# Designing a minibinder for a CPCC domain

How can a helical protein grip a surface where acidic side chains lie among oily ones and exposed stretches of backbone? Covering hydrophobic groups is generally favorable, but any polar group that loses its water needs a new partner. This is the problem posed by our target, a bacterial cysteine-rich CPCC domain-containing protein.

Target sequence: MNYACPCCGYLTFDEKPCGSFEICPVCYWEDDNIQNDNPTRKGGANGVCLNEAKKNFAKFGAIKVEFVKTVRKPLPEESSRSID

Starting minibinder, 94 residues: HLSLKKTMKELNKIEQKLDKLKLTLKKVPKYKSKAEQREILKEIKNNRMGVIANDFSKLAKNVTSPEAIALYASLATRFAELQAMHDALWKAVN

Predicted starting complex, target first:
């Protein structure tokens, strides 16, 4: 069962994101549980806080501009389990 | 004991972590404050490098095919290079 990225919401994690430091391939958010749980916490694994990362993703498709060329579009199975 | 397909998937996750670490380390000298550089380098050392090292250790017994062995060795070399880069950056700010 895939789990939603705390930043972009796509189902890109194969385990619940609770501090594994795995990276979402769609937005490049790194699973830092302190930042996941504290959306205004800057620094950590991502530099930007979760709230800012969400705004950046909406604006230009990644958590920071330097990752724009390394992210990819979500796969169909990552977008939702909308069959019901 | 992971299958080859699952082993390669786990190695690709390690590769992604190394790619991000490289970009993060390359950004460190561009920060204006040495205090910010030290804090970023501390977090990398204390958290991110330890996570990557553990990922290699957990996967080592599953790396048995020639393809997996080659990728694992290549990623381990890249990790060692990034550790050296970190150490050089650390010395530069201390």
């Amino acid at each position: 069962m895939n789990y939603a990225c705390p930043c972009c919401g796509y189902l890109t994690f194969d385990e619940k994101p609770c501090g594994s430091f795995e990276i979402c391939p769609v937005c490049y958010w790194e699973d830092d549980n302190i930042q996941n749980d504290n959306p205004t916490r800057k620094g950590g694994a991502n530099g930007v806080c979760l709230n800012e990362a969400k705004k950046n993703f909406a604006k230009f498709g990644a958590i920071k501009v330097e990752f724009v060329k390394t992210v990819r579009k979500p796969l169909p199975e990552e977008s939702s389990r909308s069959i019901d | 004991h992971l299958s080859l397909k699952k082993t390669m998937k786990e190695l690709n996750k390690i590769e992604q972590k190394l790619d991000k670490l490289k970009l993060t380390l390359k950004k460190v000298p561009k920060y204006k404050s040495k205090a910010e550089q030290r804090e970023i380098l501390k977090e990398i050392k204390n958290n991110r490098m330890g996570v990557i090292a553990n990922d290699f250790s957990k996967l080592a017994k599953n790396v048995t095919s020639p393809e997996a062995i080659a990728l694992y060795a290549s990623l381990a070399t890249r990790f060692a290079e990034l550790q050296a880069m970190h150490d050089a950056l650390w010395k530069a700010v201390n």

All structures and outcomes here are a model's predictions, presumably reasonable but never measured.

In the starting design, helix 1 forms salt bridges from K9 and K13 to target D14, and from K13 to target E22. Further along, Q16, K17, K20 and L23 cover a patch that includes target I23, Y28 and F67. Helix 2 places V51 on target F21, and both K20 and R48 pair with target E30. Target residues are always marked as such, and all others belong to the binder. Each step mutates the running best, initially the starting design.

## Step 1: Q16->N, K27->I, R48->K

Problem: Is predicted binding impaired by Q16->N, K27->I and R48->K?

Solution: Yes, impaired, so they are discarded. Q16 rests on target I23 and Y28, K27 grazes target E66, and R48 pairs with target E30 while hydrogen bonding to the backbone of target A45. The variant cannot be placed reliably. Lysine keeps the charge but offers fewer hydrogen bonds, one possible cost among three mutations.

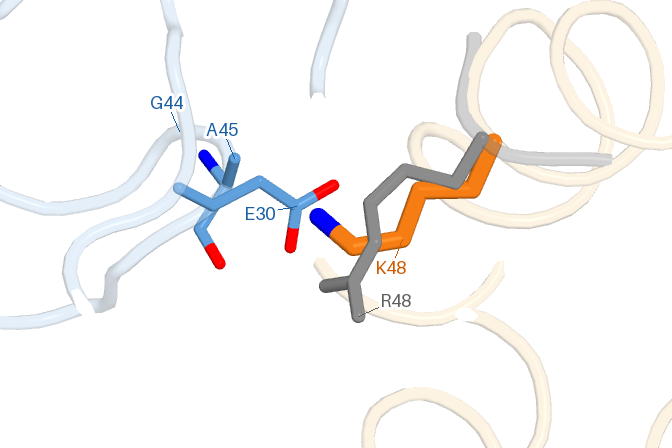
R48->K laid onto the earlier pose, with the old side chain gray, the new one orange, and target E30, G44 and A45 blue. Throughout, dashed lines are the polar contacts of just the one model drawn; a bond that most other predictions lack is treated as absent in the text.

## Step 2: K20->H, N47->L, V51->I

Problem: Give me a call on K20->H, N47->L and V51->I: keep, cut, or indifferent?

Solution: Cut; predicted binding worsens greatly. K20 crosses the hydrophobic patch to reach target E30 and N46, while N47 and V51 sit by target F21. No dependable pose remains. Histidine, shorter and mostly neutral, probably cannot replace the salt bridge, though its effect is not isolated.

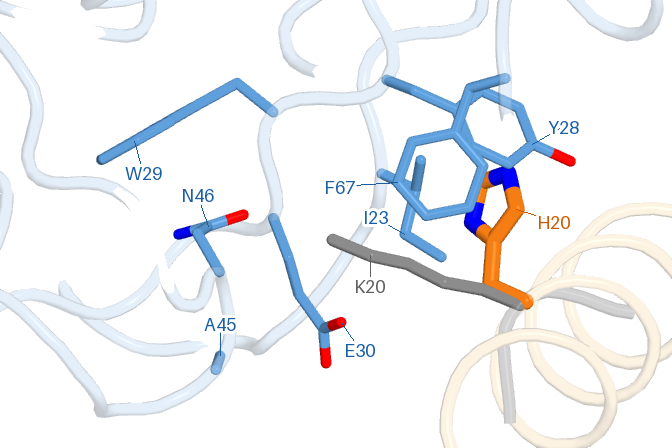
K20->H laid onto the earlier pose, near target I23, Y28, E30, N46 and F67.

## Step 3: K9->R, Q16->L, R48->I

Problem: Choose one label for K9->R, Q16->L and R48->I: beneficial, detrimental, or neutral.

Solution: Detrimental in the prediction, and not retained. The new contacts are uncertain. In principle R9 could still pair with target D14 and L16 could suit target I23, whereas I48 has no charge for target E30. That makes it a suspect without clearing the others.

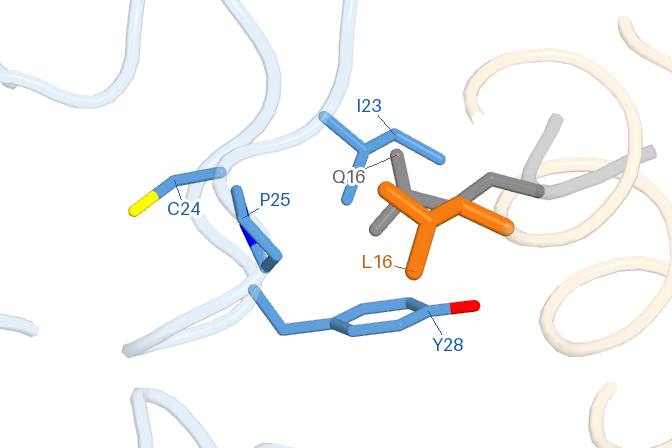
Q16->L beside target I23, C24, P25 and Y28.

## Step 4: L23->F, E43->T, R48->I

Problem: Please excuse the basic question, but what do L23->F, E43->T and R48->I do to predicted affinity?

Solution: They reduce it, and the starting design stays. The original residues meet target F67, G44 and E30, respectively, while the variant finds no convincing placement. Extra bulk at position 23 or the missing charge at 48 could contribute.

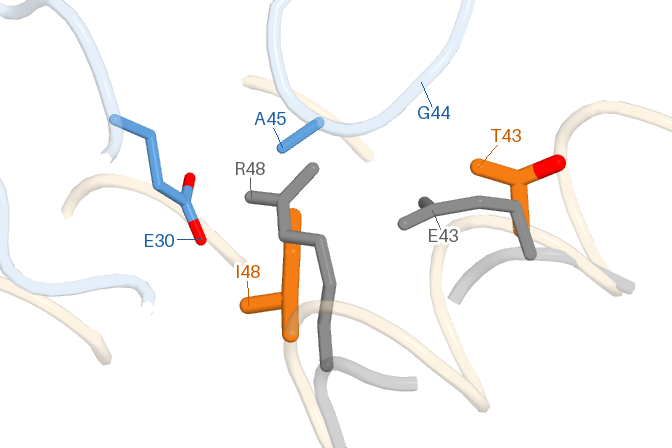
E43->T and R48->I laid onto the earlier pose, near target E30, G44 and A45.

## Step 5: K20->R

Problem: Is predicted binding impaired by K20->R?

Solution: Not at all; it is greatly enhanced, and this becomes the running best. Like lysine, R20 lies against target I23 and F67, pairs with target E30, and hydrogen bonds to target N46 and the backbone of target Y28. It adds a bond to the backbone of target A45, and some packing shifts from target Y28 to E30. Arginine's flat guanidinium group probably serves this cluster of acceptors better than a single amine. Elsewhere, K17 gains contact with target F21 and a backbone bond to target S20, while E43 loosens from target G44.

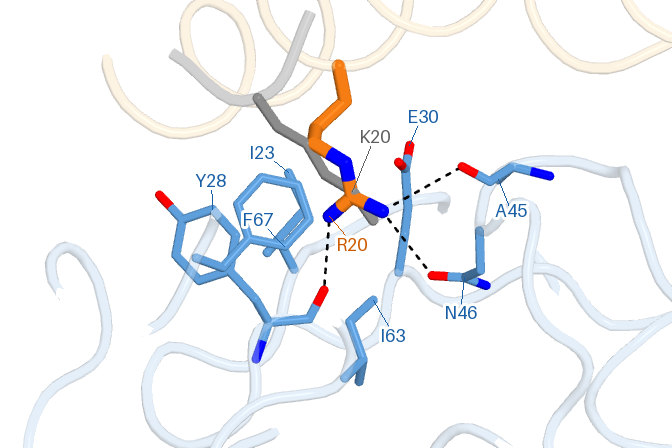
K20->R among target I23, Y28, E30, A45, N46 and F67.

## Step 6: Q16->T

Problem: What is your call on Q16->T: keep, cut, or indifferent?

Solution: Cut; modelled binding worsens sharply. In the running best, Q16 only brushes target I23 and Y28, whereas threonine settles against both. The contacts do not explain the loss.

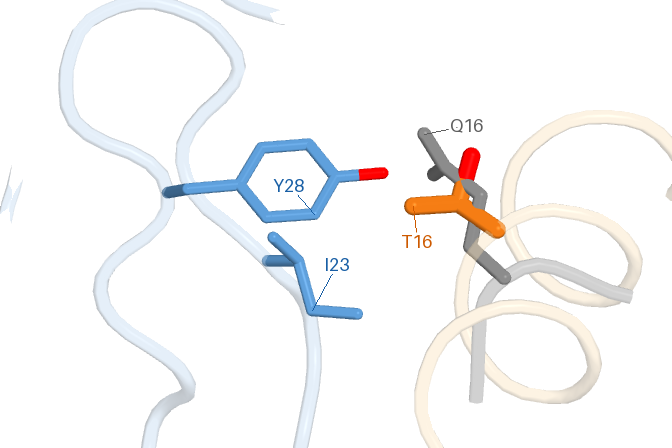
Q16->T beside target I23 and Y28.

## Step 7: K6->E

Problem: Which label fits K6->E: beneficial, detrimental, or neutral?

Solution: Detrimental, as computed, so K6 stays. Neither side chain at this helix 1 position holds a contact with the target. Reversing the charge may weaken long-range attraction to the acidic site.

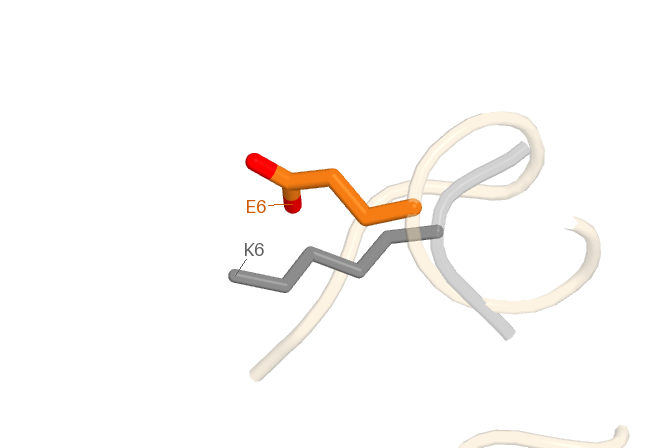
K6->E, with no target residue close enough to draw.

## Step 8: Y31->W, E43->G, R48->M

Problem: What do Y31->W, E43->G and R48->M do to expected affinity?

Solution: They reduce it greatly and are dropped. Loop residue Y31 and helix 2 residue E43 only skim the target, but R48 now lies against target F21 and A45 while pairing with target E30. The variant's position is unresolved. Methionine cannot form that salt bridge, and glycine may also loosen the helix.

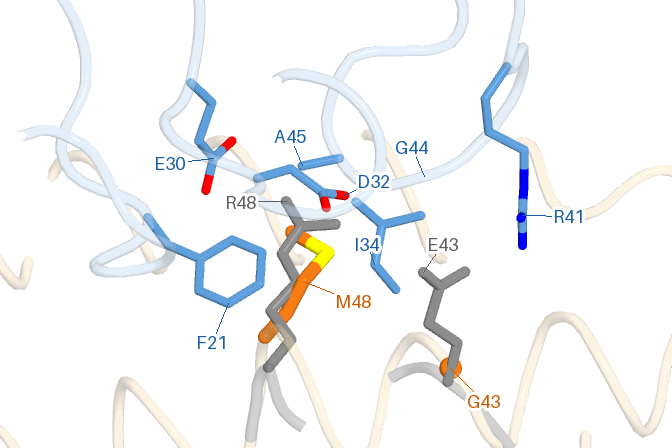
R48->M and E43->G laid onto the earlier pose, near target F21, E30, R41, G44 and A45.

## Step 9: K17->Y, R20->W, R48->N

Problem: Is modelled binding impaired by K17->Y, R20->W and R48->N?

Solution: Yes, severely, so none is kept. The mutations remove both positive partners of target E30, along with the lysine that bonds to the backbone of target S20. No trustworthy complex emerges. Lost charge and aromatic bulk are both plausible causes.

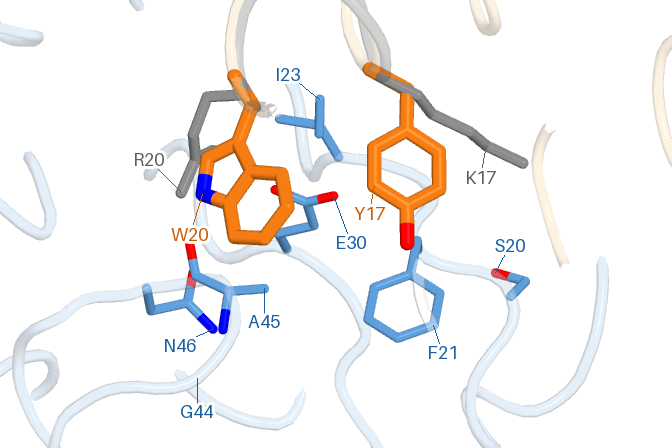
R20->W and K17->Y laid onto the earlier pose, near target S20, F21, I23, E30 and N46.

## Step 10: K17->R

Problem: Give me a call on K17->R: keep, cut, or indifferent?

Solution: Cut; predicted binding is far worse. K17 runs along target F21 and E22 and bonds to the backbone of target S20, but with arginine the binder has no reliable placement. Since the charge is unchanged, lysine's slimmer shape or shorter reach probably matters.

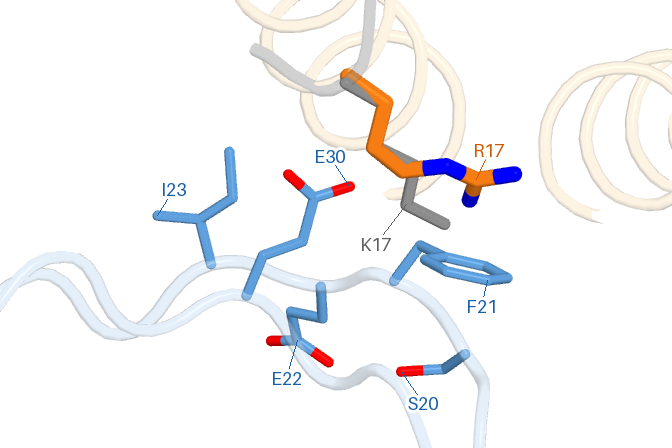
K17->R beside target S20, F21, E22, I23 and E30.

## Step 11: K27->Y, Y31->H, E43->S

Problem: Choose one label for K27->Y, Y31->H and E43->S: beneficial, detrimental, or neutral.

Solution: Strongly detrimental in the model, and rejected. K27 pairs with target E66, though it also sits near the positive target K64. Y31 grazes target G43, and E43 grazes target R41 and G44. None of the replacements maintains a contact. These peripheral losses may add up, but they do not clearly explain so large a drop.

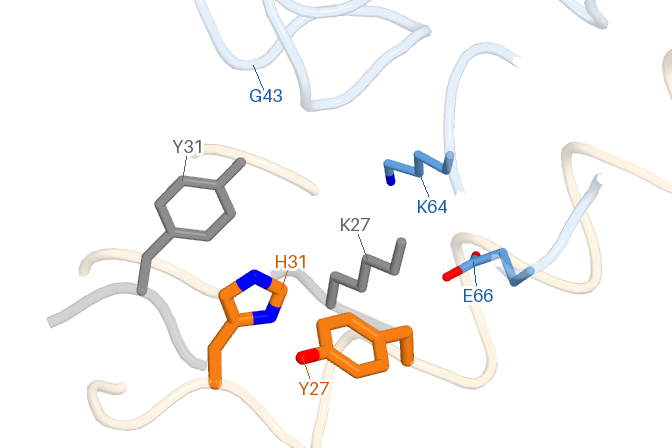
K27->Y and Y31->H with target G43, K64 and E66.

## Step 12: R20->K, R48->A, T77->K

Problem: Pardon the simple question, but what do R20->K, R48->A and T77->K do to predicted affinity?

Solution: They reduce it greatly, so the running best stands. K20 still pairs with target E30 but lacks the backbone bond to target A45. A48 loses arginine's contacts, and position 77 on helix 3 has no lasting contact before or after. The binder shifts, with L23 reaching target T70 and K17 losing its bond to target S20. The two arginine replacements are the likeliest causes.

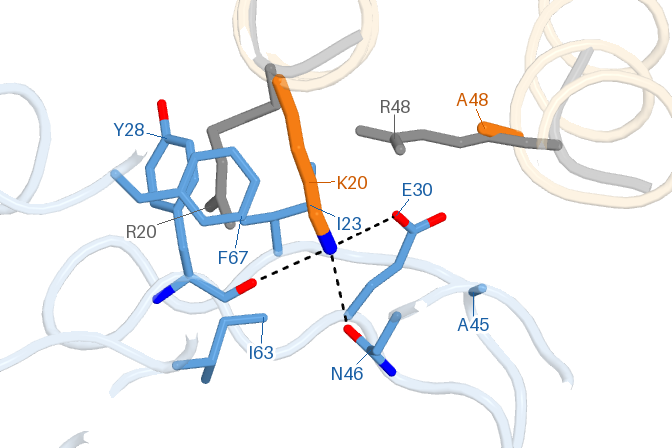
R20->K and R48->A, with the old binder laid onto the new pose, near target Y28, E30, A45 and N46.

## Step 13: R48->I

Problem: Is computed binding impaired by R48->I alone?

Solution: Yes, greatly, and R48 stays. Its contacts with target F21, E30 and A45 give way to an uncertain pose. This mutation isolates position 48, and suggests that a short, branched hydrocarbon cannot replace a side chain that both covers the target and reaches its carboxylate.

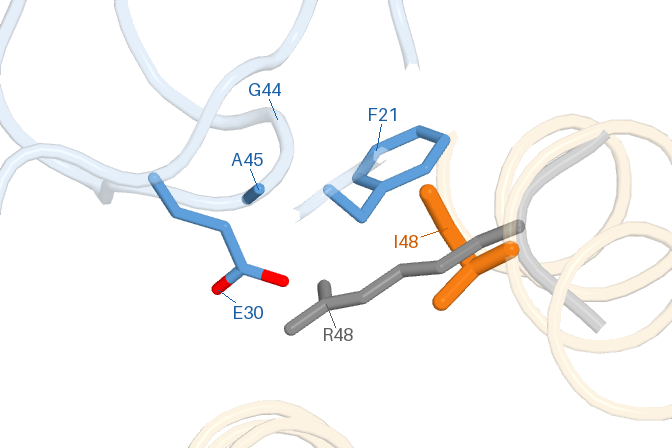
R48->I laid onto the earlier pose, near target F21, E30, G44 and A45.

## Step 14: N12->D, R20->K, A84->K

Problem: Keep, cut, or indifferent: what is the call on N12->D, R20->K and A84->K?

Solution: Cut; expected binding worsens greatly. Neither N12 on helix 1 nor A84 on helix 3 engages the target, and the variant cannot be positioned with confidence. Losing the hydrogen bond network of R20 would fit step 5, although the other two mutations may contribute.

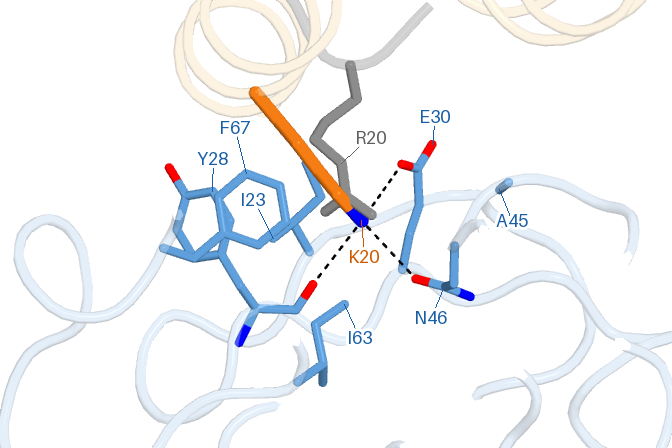
R20->K among target I23, Y28, E30, A45, N46 and F67.

## Step 15: G50->A

Problem: Is G50->A best labelled beneficial, detrimental, or neutral?

Solution: Neutral; predicted binding is about the same, and the running best keeps G50. Neither residue at this helix 2 position makes a persistent target contact. Alanine generally favors helices more than glycine does, but no benefit shows here.

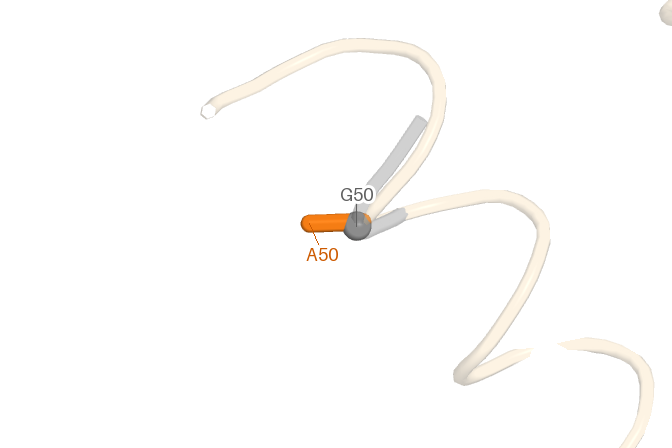
G50->A, with no target residue near enough to appear.

## Step 16: K13->R, Q16->T, K27->E

Problem: What do K13->R, Q16->T and K27->E do to modelled affinity?

Solution: They raise it, and all three join R20 in the running best. R13 keeps the salt bridge to target D14 and still lies against target E22, whose ionic partner is now K17. T16 rests on target I23. E27 gives up both the attraction to target E66 and the repulsion from target K64, while D55 comes near the like-charged target E22. No single mutation can take the credit. Since Q16->T alone does badly in step 6, its companions apparently offset or alter its effect.

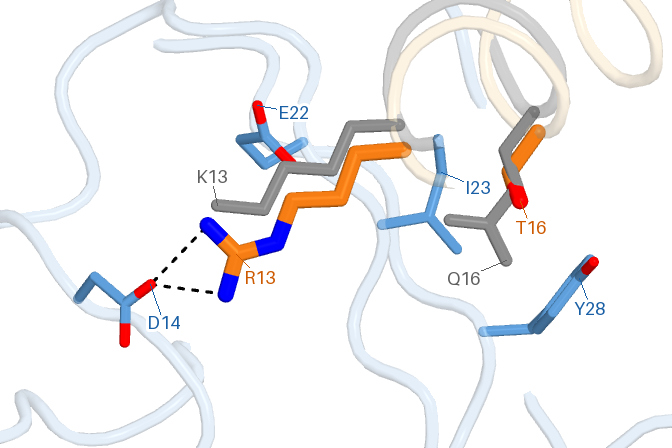
K13->R and Q16->T beside target D14, E22, I23 and Y28.

## Step 17: R48->L

Problem: Is predicted binding impaired by R48->L?

Solution: Yes, severely, so it is discarded. Leucine might seem suited to target F21 and A45, but it cannot inherit the salt bridge to target E30, and no credible pose results. It fares like isoleucine, which points to lost charge and reach more than to where the side chain branches.

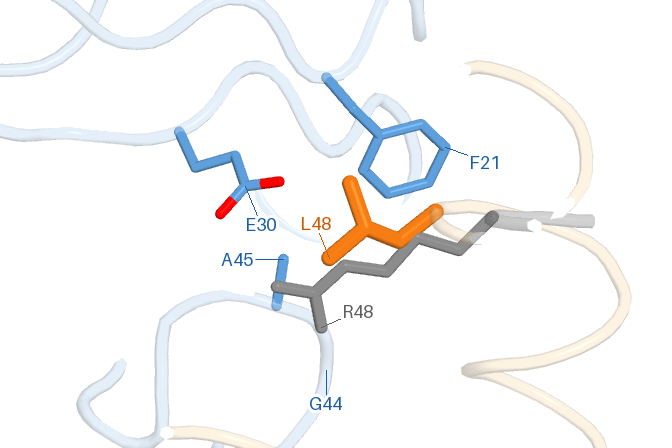
R48->L laid onto the earlier pose, near target F21, E30, G44 and A45.

## Step 18: R13->L, Y31->F, R48->D

Problem: Give me a call on R13->L, Y31->F and R48->D: keep, cut, or indifferent?

Solution: Cut; computed binding worsens greatly. The arginines that pair with target D14 and E30 are gone, and Y31, near target G43, loses its hydroxyl. The new arrangement is unclear. Aspartate would presumably repel target E30, but the three effects cannot be separated.

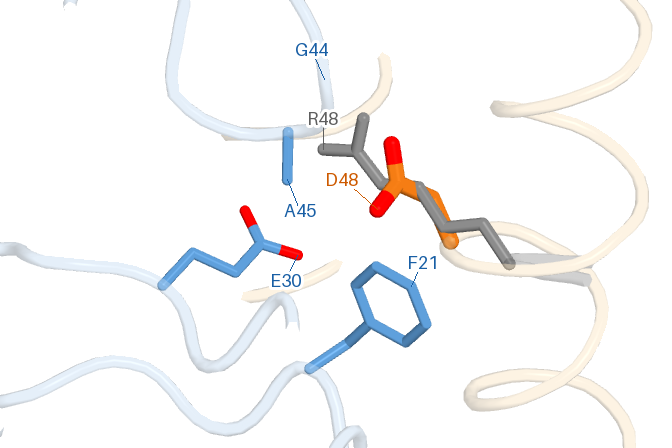
R48->D laid onto the earlier pose, near target F21, E30, G44 and A45.

## Step 19: T24->R

Problem: Choose one label for T24->R: beneficial, detrimental, or neutral.

Solution: Strongly detrimental in the prediction, so T24 stays. This helix 1 threonine lightly meets target G44 and A45. Arginine bonds to the backbone of target G44 but brings its charge near target K64. K9 gains a salt bridge to target D14, yet E27 approaches target E66, E43 approaches target D32, and V51 leaves target S20. The repulsions and lost packing probably outweigh the gains.

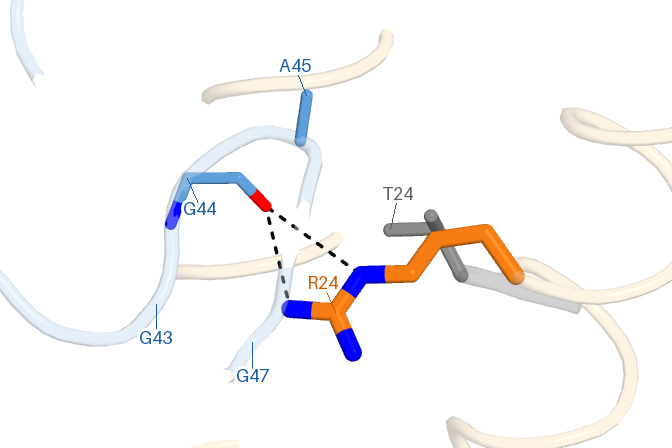
T24->R beside target G43, G44, A45 and G47.

## The final design

The overall best is the design from step 16, carrying K13->R, Q16->T, K20->R and K27->E. It is predicted to bind far better than the start, and its interface is modelled with confidence.

Final sequence: HLSLKKTMKELNRIETKLDRLKLTLKEVPKYKSKAEQREILKEIKNNRMGVIANDFSKLAKNVTSPEAIALYASLATRFAELQAMHDALWKAVN

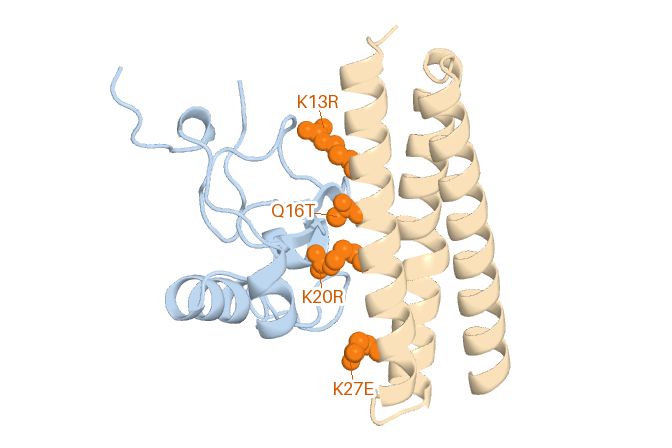
The whole final complex, with the target pale blue, the binder pale orange, and side chains that differ from the start as orange spheres.

## What this target wants

The predictions favor two arginines converging on target E30 from separate helices. R20 covers target I23, Y28 and F67 while hydrogen bonding to target N46 and the backbone of target Y28 and A45. R48 lies against target F21 and A45, and every variant that replaces it does worse. Both positions appear to need a long side chain that combines packing with a positive tip.

Position 17 prefers lysine to arginine, for a fit along target S20 through I23. R13 supplies a positive partner for target D14, L23 provides hydrophobic cover for target F67, and N47 and V51 meet target F21, although none of these four is tested alone. T16 is favored only in combination with R13 and E27.

The predictions argue against hydrophobic replacements at position 48, an acid at position 6, and arginine at position 24, near target K64. Positive charge suits this site where its shape and reach fit, and an added contact is not enough to ensure better predicted binding.